Reading substitutions in a minibinder against a cation transport ATPase

The landmark of this site is a phenylalanine in a short loop between two of the target's strands. The target is a cation transport ATPase from Paracoccaceae, possibly just one domain of it, and the binder is a helical minibinder of 75 residues.

Target sequence: MRISEGSRAAALLIAGLALAACEGLPGAGGPSRATVTVAGEPIVIAGPPGFCIDRETLNVSDFGAFALMSDCALLASGTRAGADSRAALTASISSGGLGGEGDDPVQSLADLAAFAQTGEGRALLGRSGSANGVRILATQQSGEVLFVLVEDRGPQPIAGVDRRFWRAFLEVKDRMAVLSVLGFEDAGLDPQAGLDLLAAFVAALQRANPA

Starting binder: MRRRSKALEILERELLEEYPDQPPEARWEKGLAHALTFAEDPEEAKDAADLVARLAQGGEGFEEEIEEIRRRYRR

Folding the sequences together gives this model.
């Protein structure tokens, strides 16, 4: 903790610039990736090209991590909603893994797909807190990744997102990751385009966290 | 069944103590991941979803809702 530069004025300016850099500066969008420690394991949260982490949503605790990502240009501008971006992305990293110790992750994801169809599963995989108005429109398992297209007609916590959204479930360094693509209502992101974006998100996350 | 109430208490603590100013989306998505990781049967998963919905979708009276939940799960 040494102030090696002698000038107090320079130190105050640097500190002031750092504080100002946290508020209202152009280009203060968000990082394209962030390393979080979840239950002692460093996990890199990274999105597909063009997406940046909304720094205000980045959250790490003993129980896991969360990040919301949106278009890098939108984050940098702070005011332009939906200009070039068709979706927001979320990543949640749990402090535990898929299934129990020794479980086959492919089978655990198959069980999750079956659970998603139940009333309890629909309530949990939706965004309204109730199974009422929740339907699972598609499930697609590709090895150790499960993709689920959810429709939830209930009240949404974020206005302006499509009632239909994709979730992906996978394991990263023995932690469950849940990724979502939340298409904007006015963007017309069809289900295949949403799946393609989510697959790119999964790939980015996996590349950032090699076995 | 109530052994899993400790998992719900941990989730409540996470939402109340670590992220009081986080948007409801963050609270929901972390609660979802927690529930999928730690609930061992469908009823516990639904209880977790109900808890997450109450905590994440708060509005006016959110503090009152939190206090009710804290009182219910205090151990």
């Amino acid at each position: 903790m040494r102030i090696s530069e002698g000038s107090r004025a320079a130190a105050l300016l640097i500190a002031g610039l750092a504080l100002a850099a946290c508020e209202g500066l152009p280009g203060a969008g968000g990082p394209s990736r962030a390393t979080v420690t979840v239950a002692g394991e460093p996990i890199v949260i990274a999105g597909p090209p063009g997406f940046c982490i909304d720094r205000e949503t980045l959250n790490v605790s003993d129980f896991g991590a969360f990040a919301l990502m949106s278009d890098c240009a939108l984050l940098a501008s702070g005011t332009r909603a939906g200009a070039d971006s068709r979706a927001a992305l979320t990543a949640s990293i749990s402090s535990g893994g898929l299934g129990g110790e020794g479980d086959d992750p492919v089978q655990s994801l198959a069980d999750l797909a079956a659970f998603a169809q139940t009333g309890e599963g629909r309530a949990l995989l939706g965004r309204s807190g109730s199974a009422n108005g929740v339907r699972i429109l598609a499930t697609q398992q590709s090895g150790e990744v499960l993709f689920v297209l959810v429709e939830d007609r209930g009240p949404q916590p974020i206005a302006g997102v499509d009632r239909r959204f994709w979730r992906a479930f996978l394991e990263v360094k023995d932690r469950m990751a849940v990724l979502s693509v939340l298409g904007f209502e006015d963007a017309g992101l069809d289900p295949q385009a949403g799946l393609d974006l989510l697959a790119a998100f999964v790939a980015a996350l996996q590349r950032a966290n090699p076995a | 069944m109530r052994r899993r109430s400790k998992a719900l208490e941990i989730l409540e603590r996470e939402l109340l103590e670590e992220y009081p100013d986080q948007p409801p989306e963050a609270r929901w998505e972390k609660g979802l991941a927690h529930a999928l990781t730690f609930a061992e049967d469908p009823e516990e998963a639904k209880d977790a979803a109900d808890l997450v919905a109450r905590l994440a979708q708060g509005g006016e009276g959110f503090e009152e809702e939190i206090e009710e939940i804290r009182r219910r799960y205090r151990r």

That phenylalanine is target F63, and binder helix 1 rests against it. Binder helix 2 lies across the target's strands and reaches the target helix carrying E120 and L124, which binder helix 3 also meets. All structures and changes in binding described here are computed, not measured. Each step is made from, and compared with, the best design so far, which I call the working design.

1. L32S, binder against the target: a predicted regression from the working design. Binder L32, on helix 2, sits against target L124 and R167, and with serine there the binder cannot be placed reliably. Serine is short and polar, so it probably gives up the nonpolar contact that leucine makes with a target leucine and the stem of an arginine.

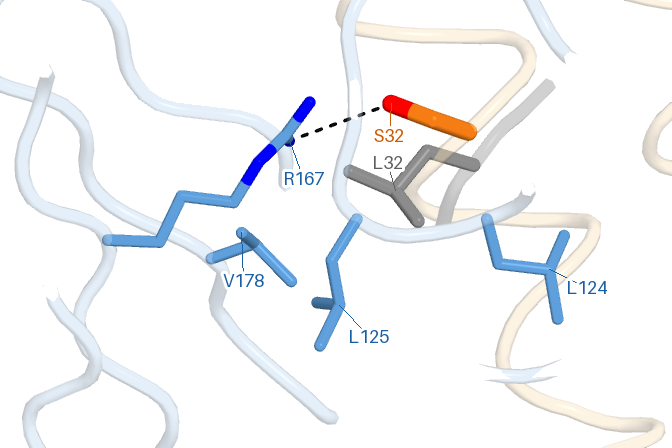
Binder L32S near target L124, L125, R167 and V178, with the old side chain gray, the new one orange and target residues blue. These views use one predicted model apiece and draw its polar contacts as dashes; the text goes by what most predictions agree on, which may be fewer bonds.

2. Under E25P/E29R/P42D, predicted affinity goes down sharply, and no dependable pose emerges. On binder helix 2, E25 forms a salt bridge with target R127, and E29 with both R127 and R167. Binder P42, on helix 3, touches target E120. The variant removes those bridges and brings like charges together at positions 29 and 42, although the blame cannot be divided among the substitutions.

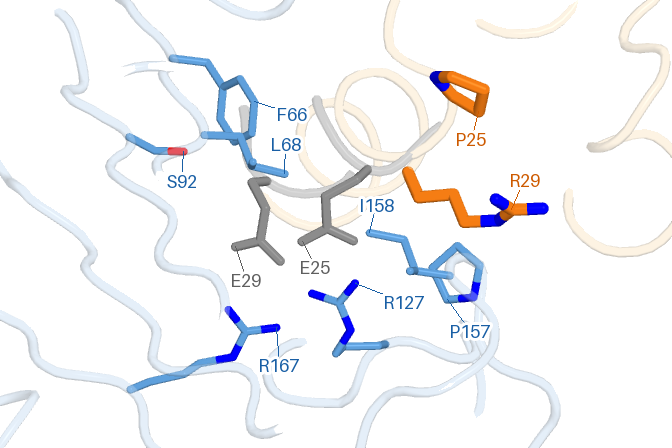
Binder E29R and E25P, overlaid on the earlier pose, with target F66, R127, I158 and R167.

3. With D50I in place, modelled binding is much stronger, and this becomes the working design. Binder D50, on helix 3, only grazes target G129, and the isoleucine has no consistent target contact at this stage. Elsewhere, binder H34 gains packing against target F63, and binder T37 against target S94. Removing a charge may help the helices settle, but the local contacts do not explain so large a gain.

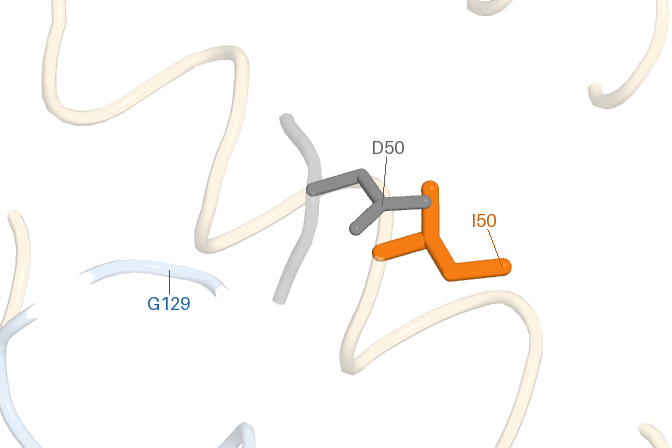
Binder D50I beside target G129.

4. A49K is predicted to impair binding severely. Binder A49, on helix 3, rests its methyl group on target L124, whereas the lysine variant has no convincing bound arrangement. The likely reason is that the helices approach too closely here for a long, charged side chain.

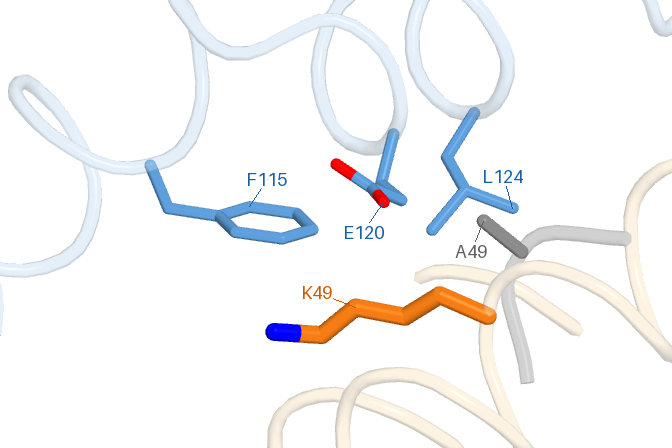
Binder A49K with target F115, E120 and L124.

5. K30Y/L32E/A49L vs. the working design: a large predicted advantage to the working design. Binder K30, on helix 2, hydrogen-bonds to target N59 and S61, while binder L32 and A49 both lean on target L124. The variant's placement is uncertain. Since serine alone is unfavorable at 32, a charge there is a reasonable suspect, but lost hydrogen bonds at 30 or crowding at 49 could also contribute.

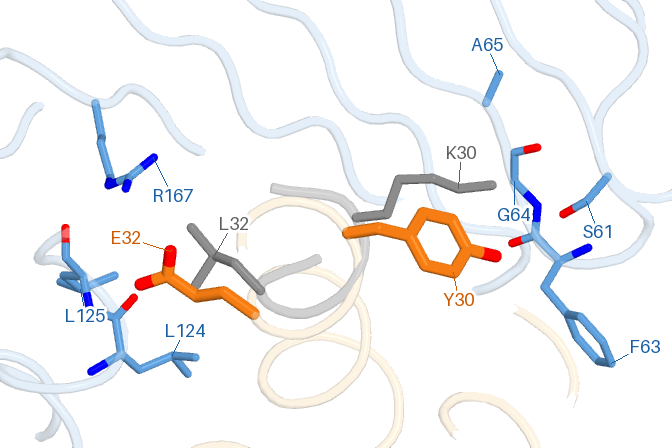
Binder K30Y and L32E, overlaid on the earlier pose, with target S61, F63, L124 and R167.

6. E14Q is a computed regression from the working design. Binder E14, on helix 1, lies against target F63 and hydrogen-bonds to target S61. Glutamine keeps the packing but bonds to the F63 backbone instead. The carboxylate may simply be the better partner for the serine hydroxyl.

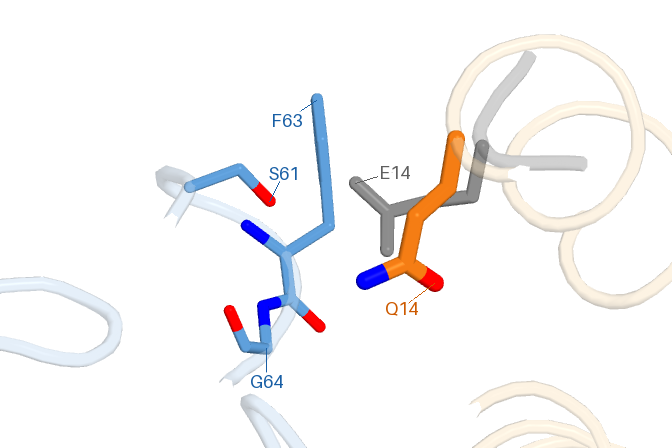
Binder E14Q with target S61, F63 and G64.

7. Under F38T, expected affinity goes down. Binder F38, on helix 2, brushes target S94, S95 and G96, and threonine keeps no lasting contact. Next door, binder T37 trades its packing on target S94 for target M176. The ring may therefore help position this part of the helix, despite touching the target so lightly.

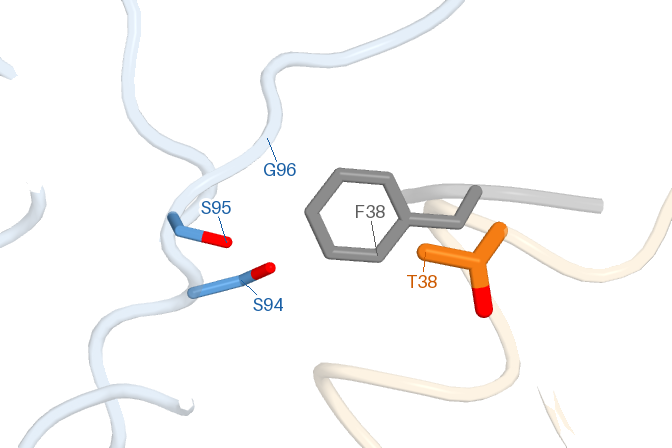
Binder F38T with target S94, S95 and G96.

8. With Y19L/H34I/K46R in place, predicted binding is stronger, and all three are carried forward. In the binder loop, L19 stays against target N59 but lacks tyrosine's hydrogen bond to the target V60 backbone. On helix 2, I34 loses histidine's bond to target S94 and only skims target F63. On helix 3, R46 meets target E120 as lysine does. Binder P23 also gains contact with target T57. Better packing may outweigh the lost hydrogen bonds, but no single substitution can take the credit.

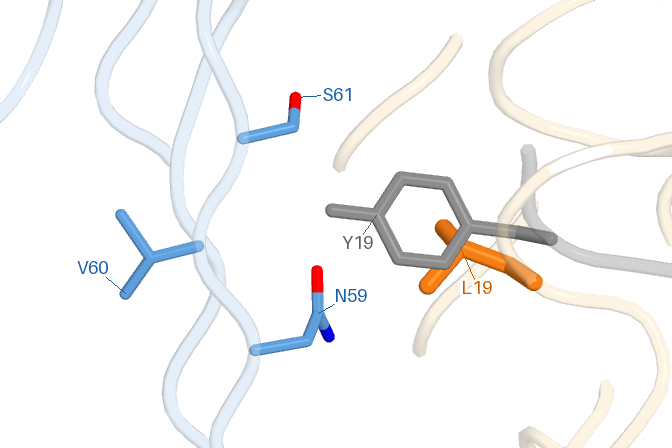
Binder Y19L with target N59, V60 and S61.

9. A49D is expected to impair binding badly. Binder A49 now nestles against target A123 and L124, and aspartate leaves the complex without a trustworthy pose. A carboxylate would be costly to bury there, with target E120 nearby. Both charges fare poorly at 49, which suggests a need for something small and nonpolar.

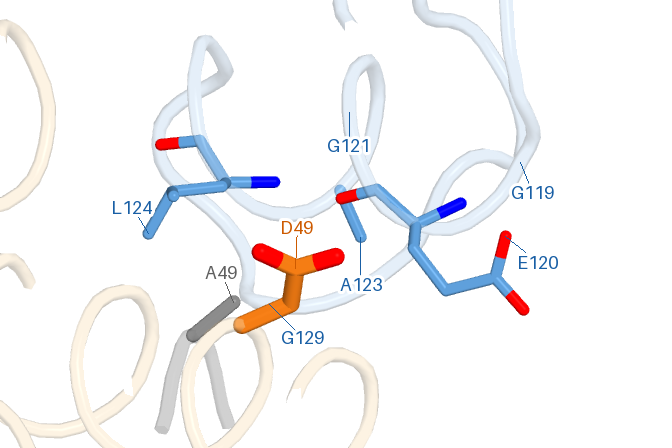
Binder A49D, overlaid on the earlier pose, with target E120, A123 and L124.

10. I10T/A26N/R46N vs. the working design: the prediction heavily favors the working design. Binder I10 on helix 1 and A26 on helix 2 contact the rings of target F63 and F66, respectively, and binder R46 meets target E120. The variant cannot be positioned with confidence. Polar groups against aromatic rings and the loss of a positive charge beside a glutamate are all plausible costs.

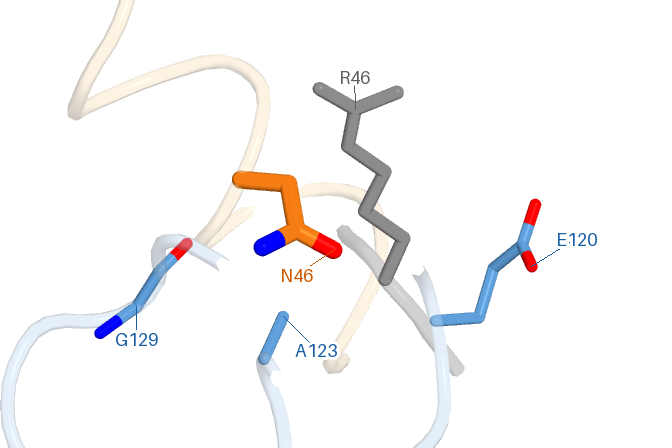
Binder R46N, overlaid on the earlier pose, with target E120, A123 and G129.

11. W28F, binder against the target: essentially no predicted change, so the working design keeps tryptophan. Binder W28, on helix 2, lies along target R127. Phenylalanine retains that contact and adds target G126, so the smaller aromatic ring appears to be enough.

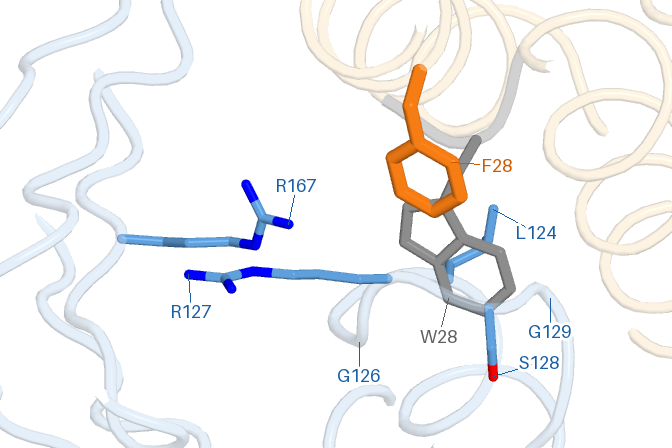
Binder W28F with target G126, R127, S128 and G129.

12. Under A26F/A33L/L36W, all on binder helix 2, computed affinity falls steeply. F26 still meets target F66. L33 presses on target S92, I93, S94 and M176, a surface that alanine hardly reaches. W36 keeps target M176 but exchanges L124 and F169 for L112 and F115. The binder shifts, and its L19, P23 and E29 lose contact with target N59, T57 and T90, respectively. The combined bulk probably pushes the helix out of its seat.

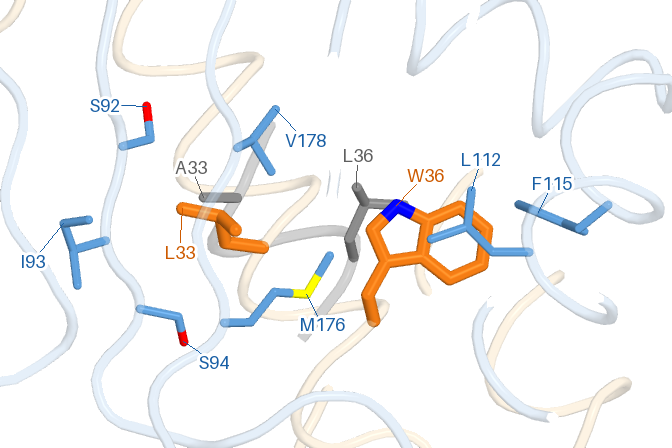
Binder L36W and A33L with target S92, S94, L112, F115 and M176.

13. With A26T in place, modelled binding is weaker than for the working design. Threonine still touches target F66, but binder P23 loses target T57. Even a modest, branched addition may crowd the ring and disturb the neighboring binder loop, and threonine also suits a helix less well than alanine.

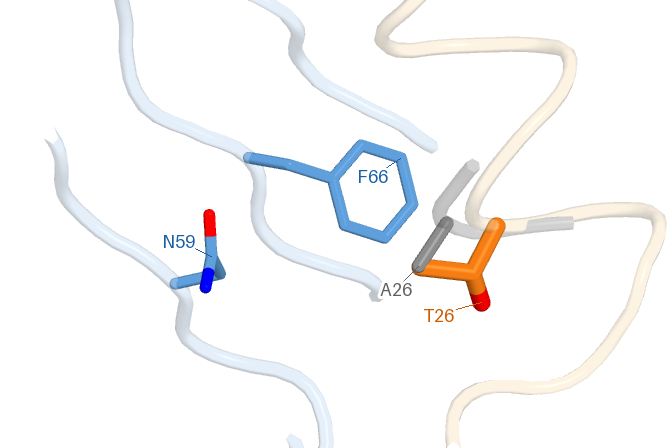
Binder A26T with target N59 and F66.

14. V52I is predicted to improve binding, and it joins the working design. Binder V52, on helix 3, has no persistent target contact, while isoleucine just reaches target L124. Binder E29 also gains a hydrogen bond to target S180. The extra carbon may fill a small gap at the edge of the nonpolar patch and help seat helix 2.

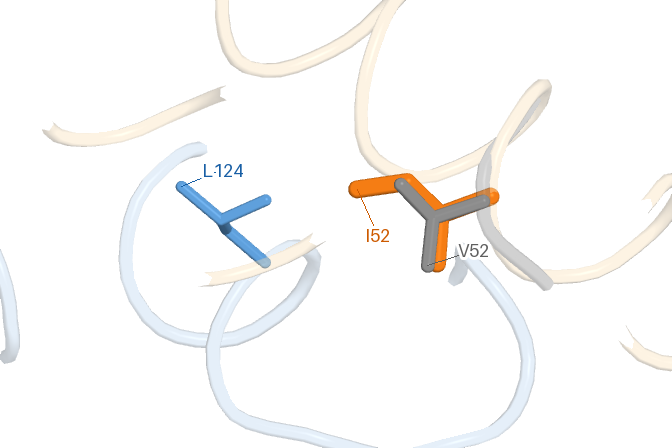
Binder V52I beside target L124.

15. E29R vs. the working design: a wide predicted margin for the working design. Binder E29 has a salt bridge to target R167, a hydrogen bond to S180, a backbone hydrogen bond to S92, and packing against F66 and T90. With arginine, no well-defined complex forms in the prediction. A longer, positive side chain probably repels R167 and breaks this network, which could also account for much of step 2.

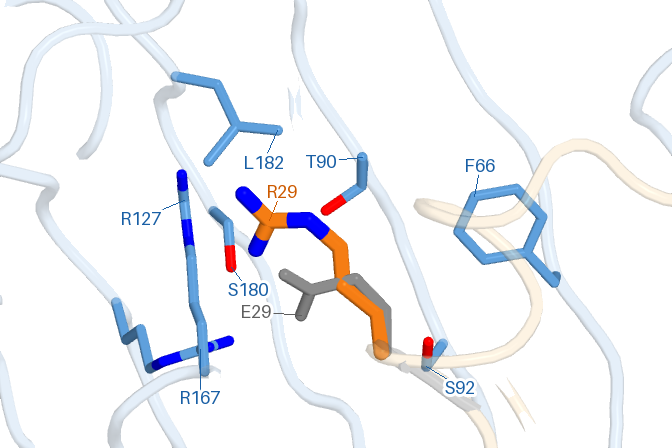
Binder E29R, overlaid on the earlier pose, with target F66, T90, S92, R167 and S180.

16. E18K/K30R/P42A brings no real computed change, and the working design stays as it is. Binder position 18, on helix 1, has no steady hold on the target with either charge. R30 preserves lysine's hydrogen bonds to target N59 and S61 and adds packing on A65 and F66, while A42 still touches target E120. Binder Q22 gains target N59 and binder W28 gains target S128, but binder R13 loses target F63 and binder E29 loses target T90 and S180. These changes may roughly cancel.

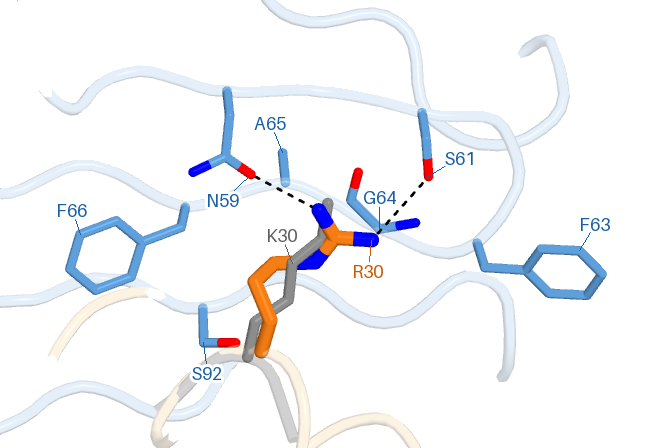
Binder K30R with target N59, S61, G64, A65 and F66.

17. Under E14K/E25W/R46P, predicted affinity drops a long way, and the pose becomes unreliable. In the working design, binder E14 engages target S61 and F63, binder E25 touches target I158, and binder R46 meets target E120. Lysine cannot accept a hydrogen bond as glutamate does, tryptophan adds considerable bulk, and proline could distort helix 3. Any of these might contribute.

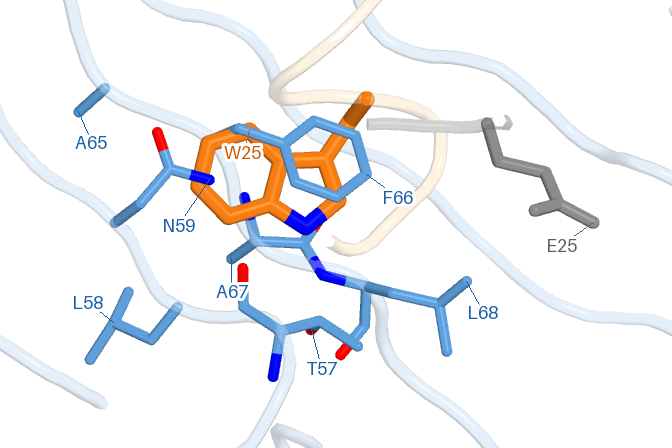
Binder E25W, overlaid on the earlier pose, with target T57, N59, F66 and L68.

18. With I10A/W28F/A53P in place, expected binding is weaker than for the working design. The substituted positions keep their respective target partners, F63, R127 and S128, and binder I34 gains packing on F63. However, binder E29 loses its hydrogen bond to target S180, and binder R54 its bond to the target S128 backbone. W28F alone is neutral in step 11, so suspicion falls on the smaller side chain at 10 or the proline within helix 3.

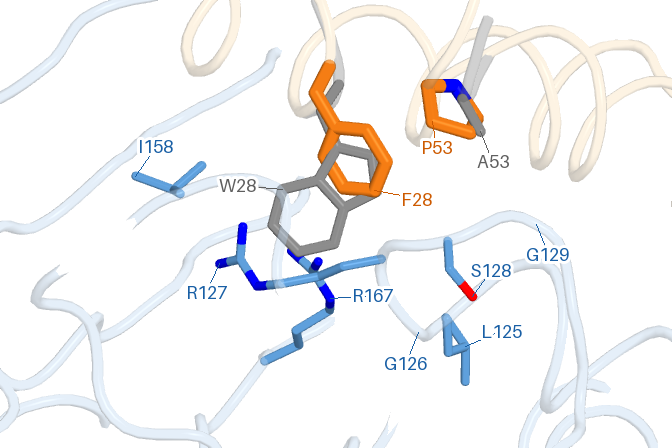
Binder W28F and A53P with target G126, R127, S128 and G129.

The best design overall comes from step 14 and carries Y19L/H34I/K46R/D50I/V52I. It is predicted to bind far better than the start, with a confidently modelled interface.

Final binder: MRRRSKALEILERELLEELPDQPPEARWEKGLAIALTFAEDPEEARDAAILIARLAQGGEGFEEEIEEIRRRYRR

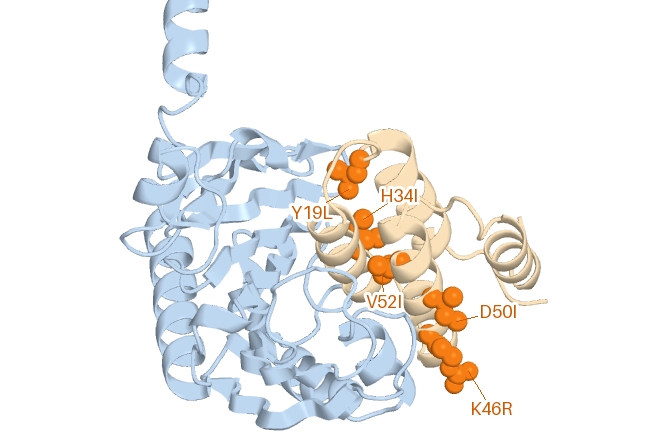
The whole final complex, with the target pale blue, the binder pale orange and side chains that differ from the start as orange spheres.

For this target, the predictions favor an interface centered on binder helix 2. They favor glutamate at 29, facing target R167 and S180, and leucine at 32 against target L124 and L125, with binder L36 extending that nonpolar patch. Alanine is preferred at 26 against target F66 and at 49 against target A123 and L124. Either tryptophan or phenylalanine serves at 28. Lysine and arginine at 30 both reach target N59 and S61, though arginine appears only alongside other substitutions.

Around that center, the predictions favor binder E14 beside target S61 and F63, phenylalanine at 38, and isoleucine at 50 and 52, even though these last three have little direct target contact when tested. Binder L19, I34 and R46 are supported only as a set. The things to avoid, on the same computed evidence, are a positive charge at 29, a polar residue at 32, either charge at 49, and added bulk at 26, alone or together with larger residues at 33 and 36. Proline at 46 or 53 is also suspect, although neither is tested alone.